Interviewer: The target is ZBED5, from Protostomia.

Target sequence: MSKAKKRIYNDSYLEYGFSYITKDNLQLPQCVICFKTLSNDSLKPFQLKQHLQKTHPTLADKGREFFESKERQAKRCRLDASGHMHAQNHAIVEASYVASFRIAQSKKPHTIGETLIKPCMLDCASIVLGKPAEQKLRDISLSNNTVKRPY

Starting minibinder: SPTLDDVIKRFERVLKEYAPYQTKRQVRILERMIRRMNRAKSLNRKFRLIMAFLPRIGAYMAQAAANHHQ

Predicted structure:
């Protein structure tokens, strides 16, 4: 019988280029360079070092201070630009998605909206704005939410 | 994991599939949009171009799909 083990982030893991996020009460390592998220079971030096060496070989010899600087730059840019620019990009993404999907659906509801617009917009949100923004788009009910009225 | 270049390639692929069901003018406009997105050098500029062009891409593609069934 395997035991469920919660691994806990250690600040020293920045030496391997990782910070963390929290999802479902678990800490998940997240690369500060490519933003890939690994499983909670990967929150250990061997796995984090392996990602750095295989995915970012030109950065593998950098020390903790380099990755701390990268994390601070990302957070600072995200905080300073995200406070203002994140709100603008969020609104632009939501407006473009809703408009594009409704236009596509009015012509042919089962092809362009679902096969092109939705997957492309979800990918763009994840890449540029992060997973929370992607999830917010997934939570927008476009096709059938306005058709049924809960009472 | 996909990049914005992968997203643009998906647009281009679908646009080529539906080009026979669009006017020449529509095809030229869509191709120009694709070229502008590909030429953008920064992630933020690519992103903003994709968002700006998406409603018109959606409209042209939906119309092309409707024409395909006629």
């Amino acid at each position: 019988m395997s035991k469920a083990k919660k691994r806990i982030y250690n600040d020293s893991y920045l030496e391997y280029g990782f910070s963390y996020i929290t999802k479902d009460n678990l800490q998940l390592p997240q690369c500060v360079i490519c933003f890939k998220t690994l499983s909670n079971d990967s929150l250990k030096p061997f796995q984090l070092k392996q990602h750095l060496q295989k995915t970012h070989p030109t950065l593998a010899d950098k020390g903790r201070e380099f990755f701390e600087s990268k994390e601070r730059q990302a957070k600072r840019c995200r905080l300073d630009a995200s406070g203002h620019m994140h709100a603008q990009n969020h609104a632009i993404v939501e407006a473009s998605y809703v408009a594009s999907f409704r236009i596509a659906q009015s012509k042919k509801p089962h092809t362009i909206g679902e096969t092109l617009i939705k997957p492309c917009m979800l990918d763009c949100a994840s890449i540029v704005l992060g997973k929370p923004a992607e999830q917010k788009l997934r939570d927008i009910s476009l096709s059938n939410n306005t058709v049924k009225r809960p009472y | 994991s996909p990049t914005l270049d992968d997203v643009i390639k998906r647009f281009e692929r679908v646009l080529k599939e539906y080009a026979p069901y669009q006017t020449k003018r529509q095809v030229r406009i869509l191709e120009r949009m694709i070229r502008r997105m590909n030429r953008a050098k920064s992630l933020n500029r690519k992103f903003r171009l994709i968002m700006a062009f998406l409603p018109r891409i959606g409209a042209y593609m939906a119309q092309a799909a409707a024409n395909h069934h006629q």

Designer: All structures and outcomes here are computed rather than measured, so real binding may differ.

Interviewer: What does G58A, in the binder's third helix, do?

Designer: It is predicted to strengthen binding greatly. Glycine only grazes the target's A104, I112 and I117, whereas alanine rests against S100, I103 and I117. Its methyl group probably fills a small gap, and alanine also favors a helix more than glycine does. This variant becomes the current lead.

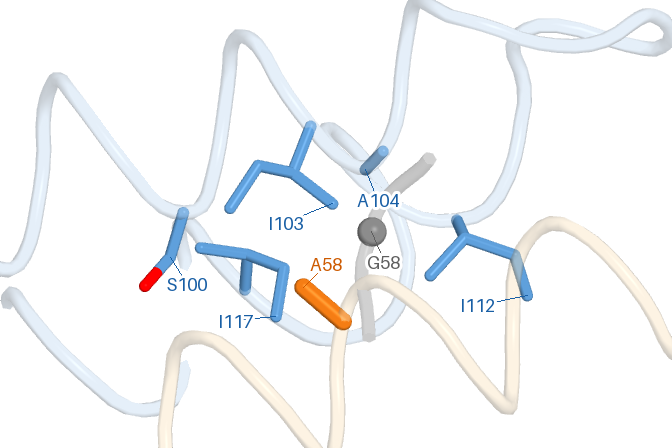
G58A near target S100, I103, A104, I112 and I117, with the old side chain gray, the new one orange and target residues blue. Throughout, dashed lines are the polar contacts of just the one model drawn; the description keeps to bonds found in a majority of the models.

Interviewer: And P2I, in the binder's opening loop?

Designer: That is expected to help. Proline touches the target's D123, and isoleucine keeps that contact while reaching I127, a suitably nonpolar partner. Binder N44 and R48 also gain hydrogen bonds to target N89 and Q88, and binder F47 meets target C124. The current lead now carries G58A and P2I.

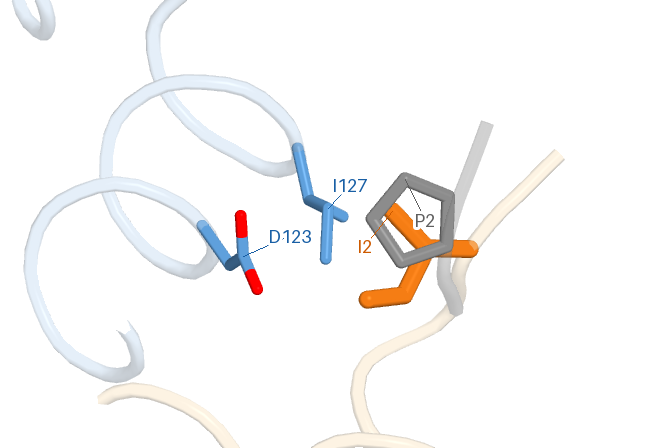
P2I beside target D123 and I127.

Interviewer: What about R10E, in the first helix?

Designer: The mutation is predicted to weaken binding sharply. Arginine lies against the target's C120 and forms a salt bridge with D123. The variant has no reliable binding pose, but glutamate would replace that attraction with repulsion between negative charges, a likely cause.

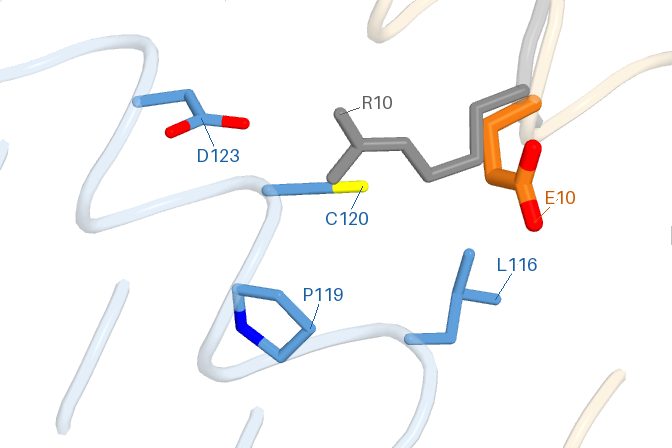
R10E laid onto the earlier design's pose, with target L116, P119, C120 and D123.

Interviewer: How does A59F fare in the third helix?

Designer: It is expected to hurt badly. Alanine just brushes the target's I103, and phenylalanine presses against it. However, binder Q63 loses its hold on target K107, and binder R48 its hydrogen bond to target Q88. Accommodating the ring may disturb the helix's fit.

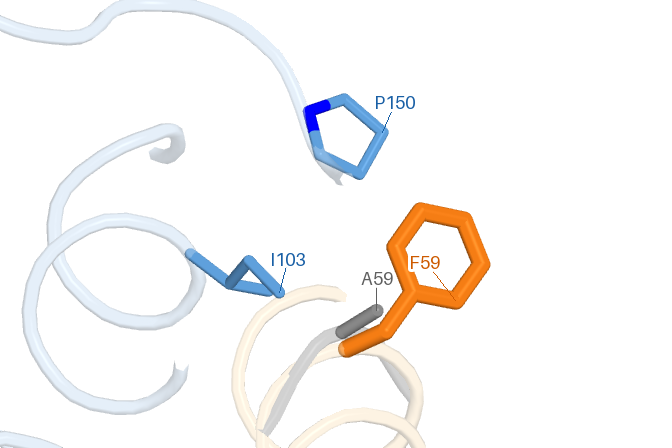
A59F with target I103 and P150.

Interviewer: What happens with L4P?

Designer: Binding is predicted to diminish greatly. Leucine, early in the first helix, covers a nonpolar patch formed by the target's C124, I127 and V128. With proline, the binder cannot be placed with confidence. The short ring probably leaves that patch poorly covered and may distort the helix.

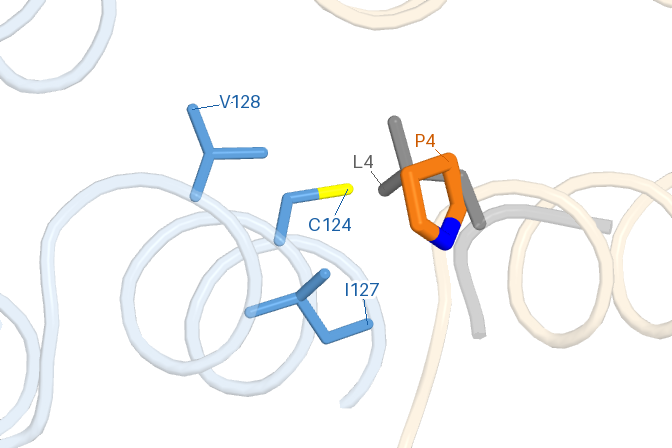
L4P laid onto the earlier design's pose, with target C124, I127 and V128.

Interviewer: And A65F, late in the third helix?

Designer: This variant is predicted to weaken binding substantially. Alanine sits against the target's P109 and I112. Phenylalanine keeps I112 but trades P109 for T111, and binder F47, R48 and Q63 lose contacts. A small side chain seems to let the helix lie better against the target here.

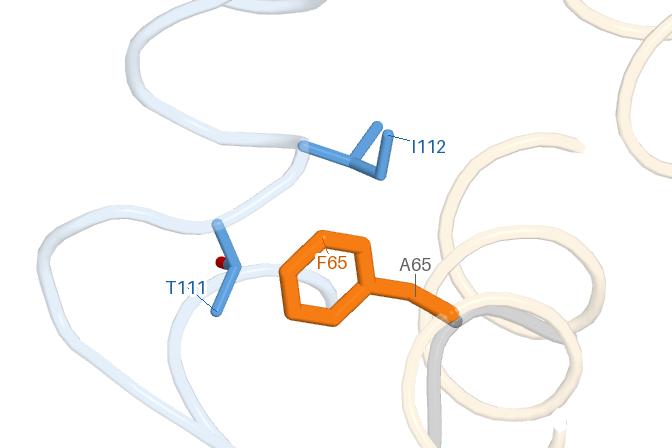
A65F with target T111 and I112, the old binder laid onto the new pose.

Interviewer: What does F47T do?

Designer: It is expected to hurt a great deal. From the third helix, phenylalanine spans the target's N89, V93, C124 and V128. Threonine leaves the pose uncertain, plausibly because it is too small and polar to cover that broad, mostly hydrophobic surface.

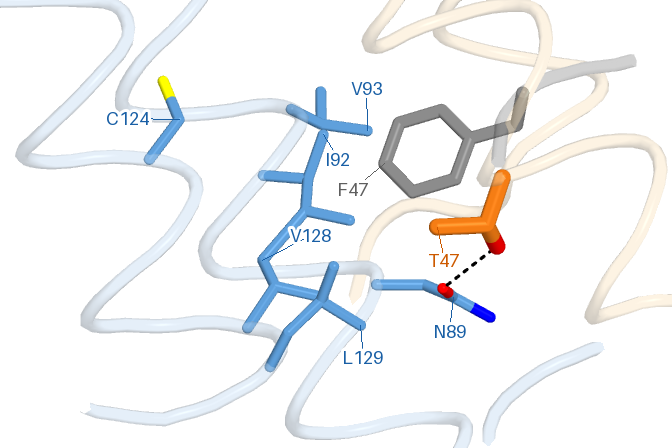
F47T with target N89, I92, V93, C124, V128 and L129.

Interviewer: How about Y18F, in the first helix?

Designer: Removing the hydroxyl is predicted to diminish binding markedly. Both rings touch the target's I112, so the local contacts don't explain it. Farther away, binder N44 and R48 lose their hydrogen bonds to target N89 and Q88, and binder F47 leaves target C124.

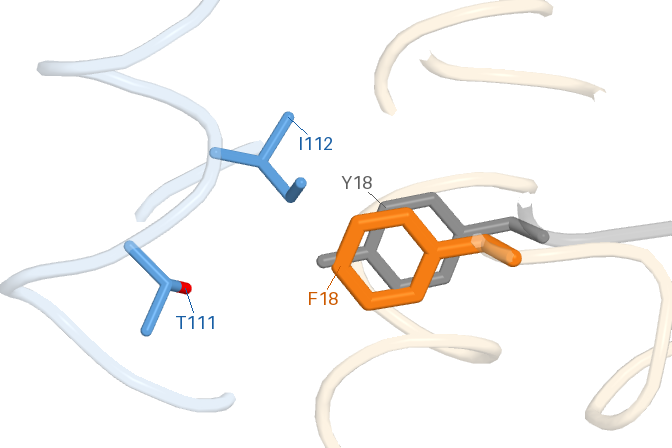
Y18F beside target T111 and I112.

Interviewer: And A62Y, in the third helix?

Designer: It is predicted to weaken binding greatly. Alanine contacts the target's A104. Tyrosine adds I103, K107, H110 and I112, plus a hydrogen bond to the backbone of G113. But binder L54 loses target S100, A58 loses target I103, and Q63 loses its hydrogen bond to target K107. The ring may gain its contacts by prying its neighbors away.

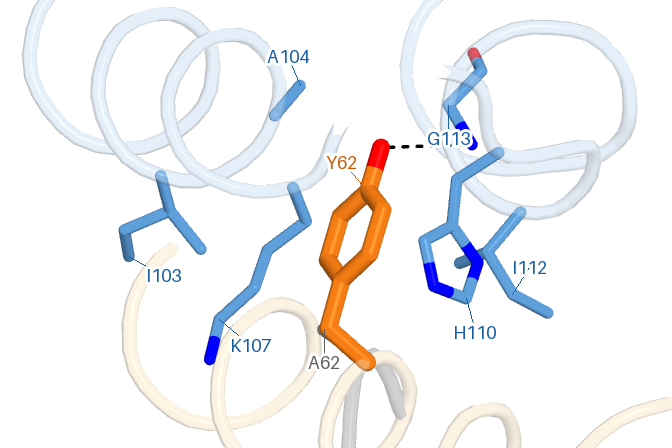
A62Y among target I103, A104, K107, H110, I112 and G113.

Interviewer: What comes of A58Q?

Designer: Glutamine is expected to hurt considerably. Alanine nestles against the target's S100, I103 and I117, while the variant has no dependable pose. The space probably cannot take a longer side chain, and an amide is a poor match for isoleucines.

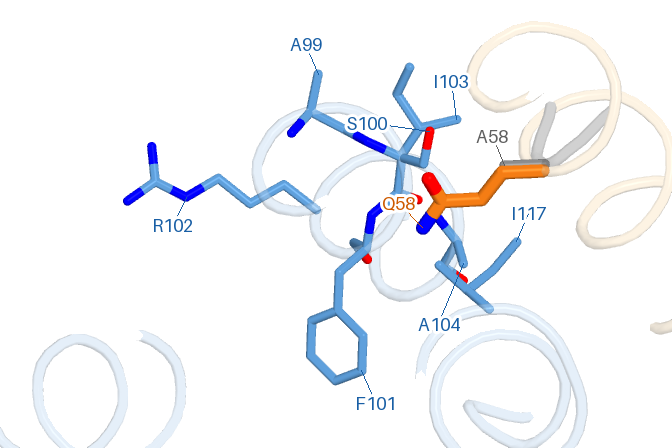
A58Q laid onto the earlier design's pose, with target A99, S100, F101, R102, I103, A104 and I117.

Interviewer: And I2F, back in the opening loop?

Designer: A steep drop in binding is predicted. Isoleucine lies against the target's D123 and I127, but with phenylalanine the binder's placement becomes doubtful. Both are hydrophobic, so shape may be what matters, with a branched chain fitting better than a broad, flat ring.

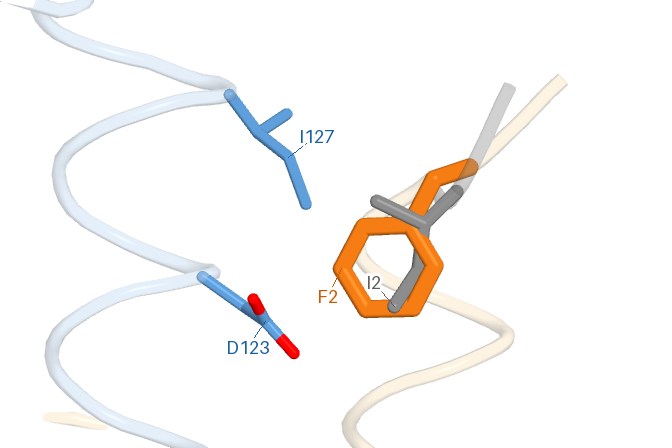
I2F laid onto the earlier design's pose, with target D123 and I127.

Interviewer: What does A58Y do?

Designer: It is predicted to diminish binding severely. Tyrosine keeps the target's I117 but exchanges S100 and I103 for F101, Q105, I112 and G113. The binder shifts, with its F47 leaving target N89 and V93 and its N44 losing the hydrogen bond to N89. The ring seems too large for the original arrangement.

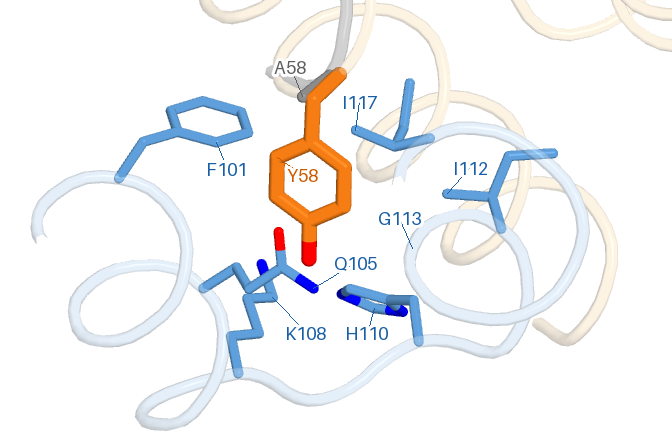
A58Y with target F101, Q105, K108, H110, I112, G113 and I117, the old binder laid onto the new pose.

Interviewer: How does T3L fare in the opening loop?

Designer: It is expected to hurt badly. Threonine and leucine both only skim the target's I127, though binder N44, F47 and R48 lose contacts elsewhere. Nothing local at the interface accounts for this. Threonine often caps the start of a helix, so losing that cap is one possibility.

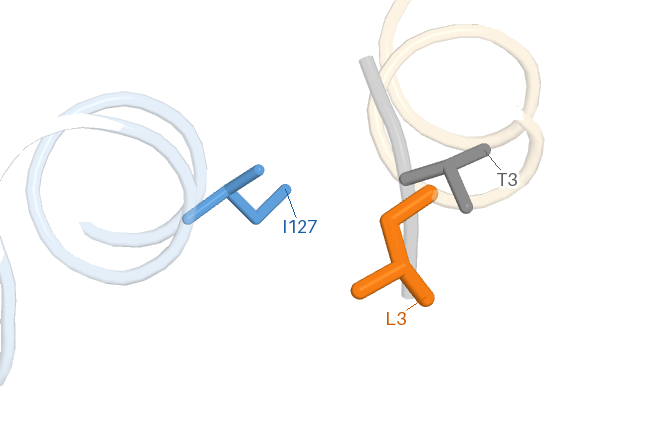
T3L near target I127.

Interviewer: And A66W, late in the third helix?

Designer: Tryptophan is predicted to weaken binding substantially. Alanine touches the target's K107, and the larger ring also reaches K108, while binder N44 loses its hydrogen bond to target N89. Flexible lysines in a loop may offer little shelter for such a ring, but the contacts leave the size of the effect unexplained.

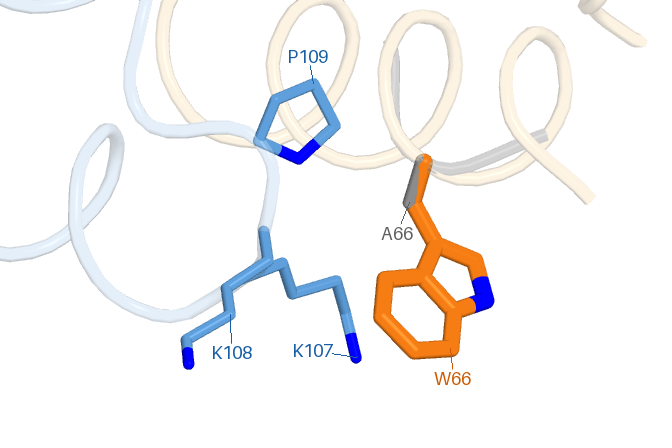
A66W with target K107, K108 and P109, the old binder laid onto the new pose.

Interviewer: What about V7I, in the first helix?

Designer: The mutation is expected to hurt greatly. Valine fits against the target's C120 and C124, and isoleucine additionally meets D123. Binder F47 loses target C124, and binder N44 and R48 lose their hydrogen bonds to target N89 and Q88. The extra carbon may crowd an already snug fit.

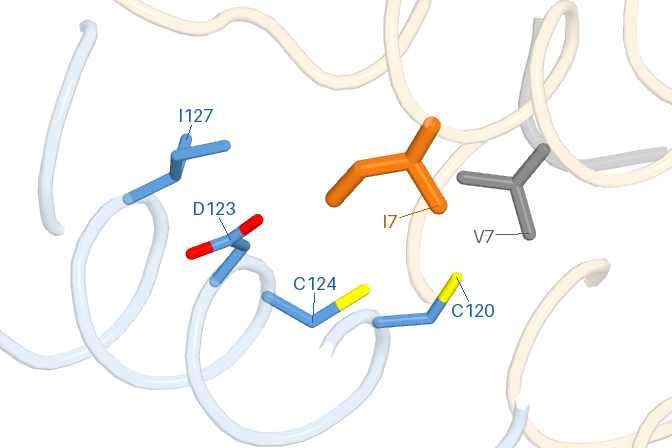
V7I with target C120, D123, C124 and I127.

Interviewer: And A58M?

Designer: Methionine is predicted to diminish binding sharply. Alanine's fit against the target's S100, I103 and I117 gives way to an uncertain pose. Since polar glutamine, aromatic tyrosine and flexible, nonpolar methionine all fare poorly here, size is the likeliest shared problem.

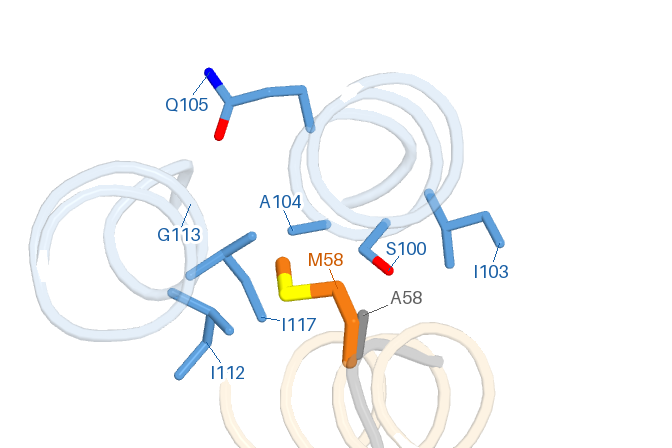
A58M laid onto the earlier design's pose, with target S100, I103, A104, Q105, I112, G113 and I117.

Interviewer: Which design comes out best overall?

Designer: The one carrying only G58A and P2I. It is predicted to boost binding greatly over the starting design, and its interface is modelled with confidence.

Final sequence: SITLDDVIKRFERVLKEYAPYQTKRQVRILERMIRRMNRAKSLNRKFRLIMAFLPRIAAYMAQAAANHHQ

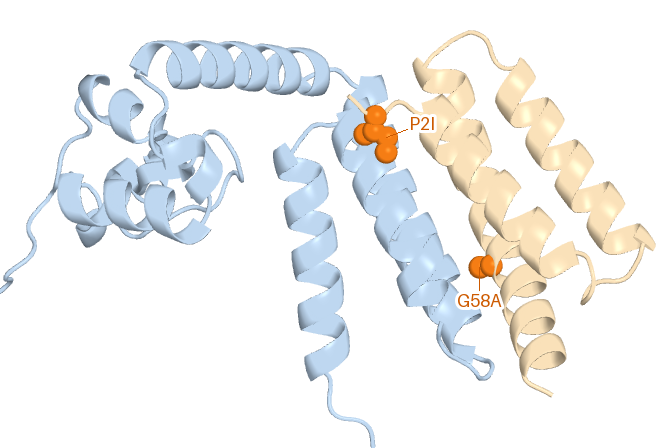
The final complex, with the target pale blue, the binder pale orange and the side chains that differ from the start as orange spheres.

Interviewer: So what does this target want from a binder?

Designer: The predictions favor close hydrophobic packing by the binder's first and third helices. Binder I2, L4 and V7 supply aliphatic side chains along the target's C120, D123, C124, I127 and V128, while binder F47 lays a large ring across target V93, C124 and V128. Binder F11, V14, M51 and L54 extend the nonpolar surface toward target L116, I117 and M121, though no variant tests them.

Among polar contacts, the predictions favor a positive charge at binder position 10, facing target D123. Hydrogen bonds from binder N44, R48 and Q63 to target N89, Q88 and K107 also feature in the best design, though their individual value is untested.

Where the third helix passes target S100 to I117, small side chains are favored. Alanine is the best residue tried at binder position 58, and it beats aromatic rings at 59, 62, 65 and 66. The predictions argue against bulk there, a negative charge at 10, proline at 4, a small polar residue at 47 and larger side chains at 2 and 7. They also favor keeping binder T3 and Y18, for less clear reasons. Extra contacts at one position are not expected to help when they disturb the fit elsewhere.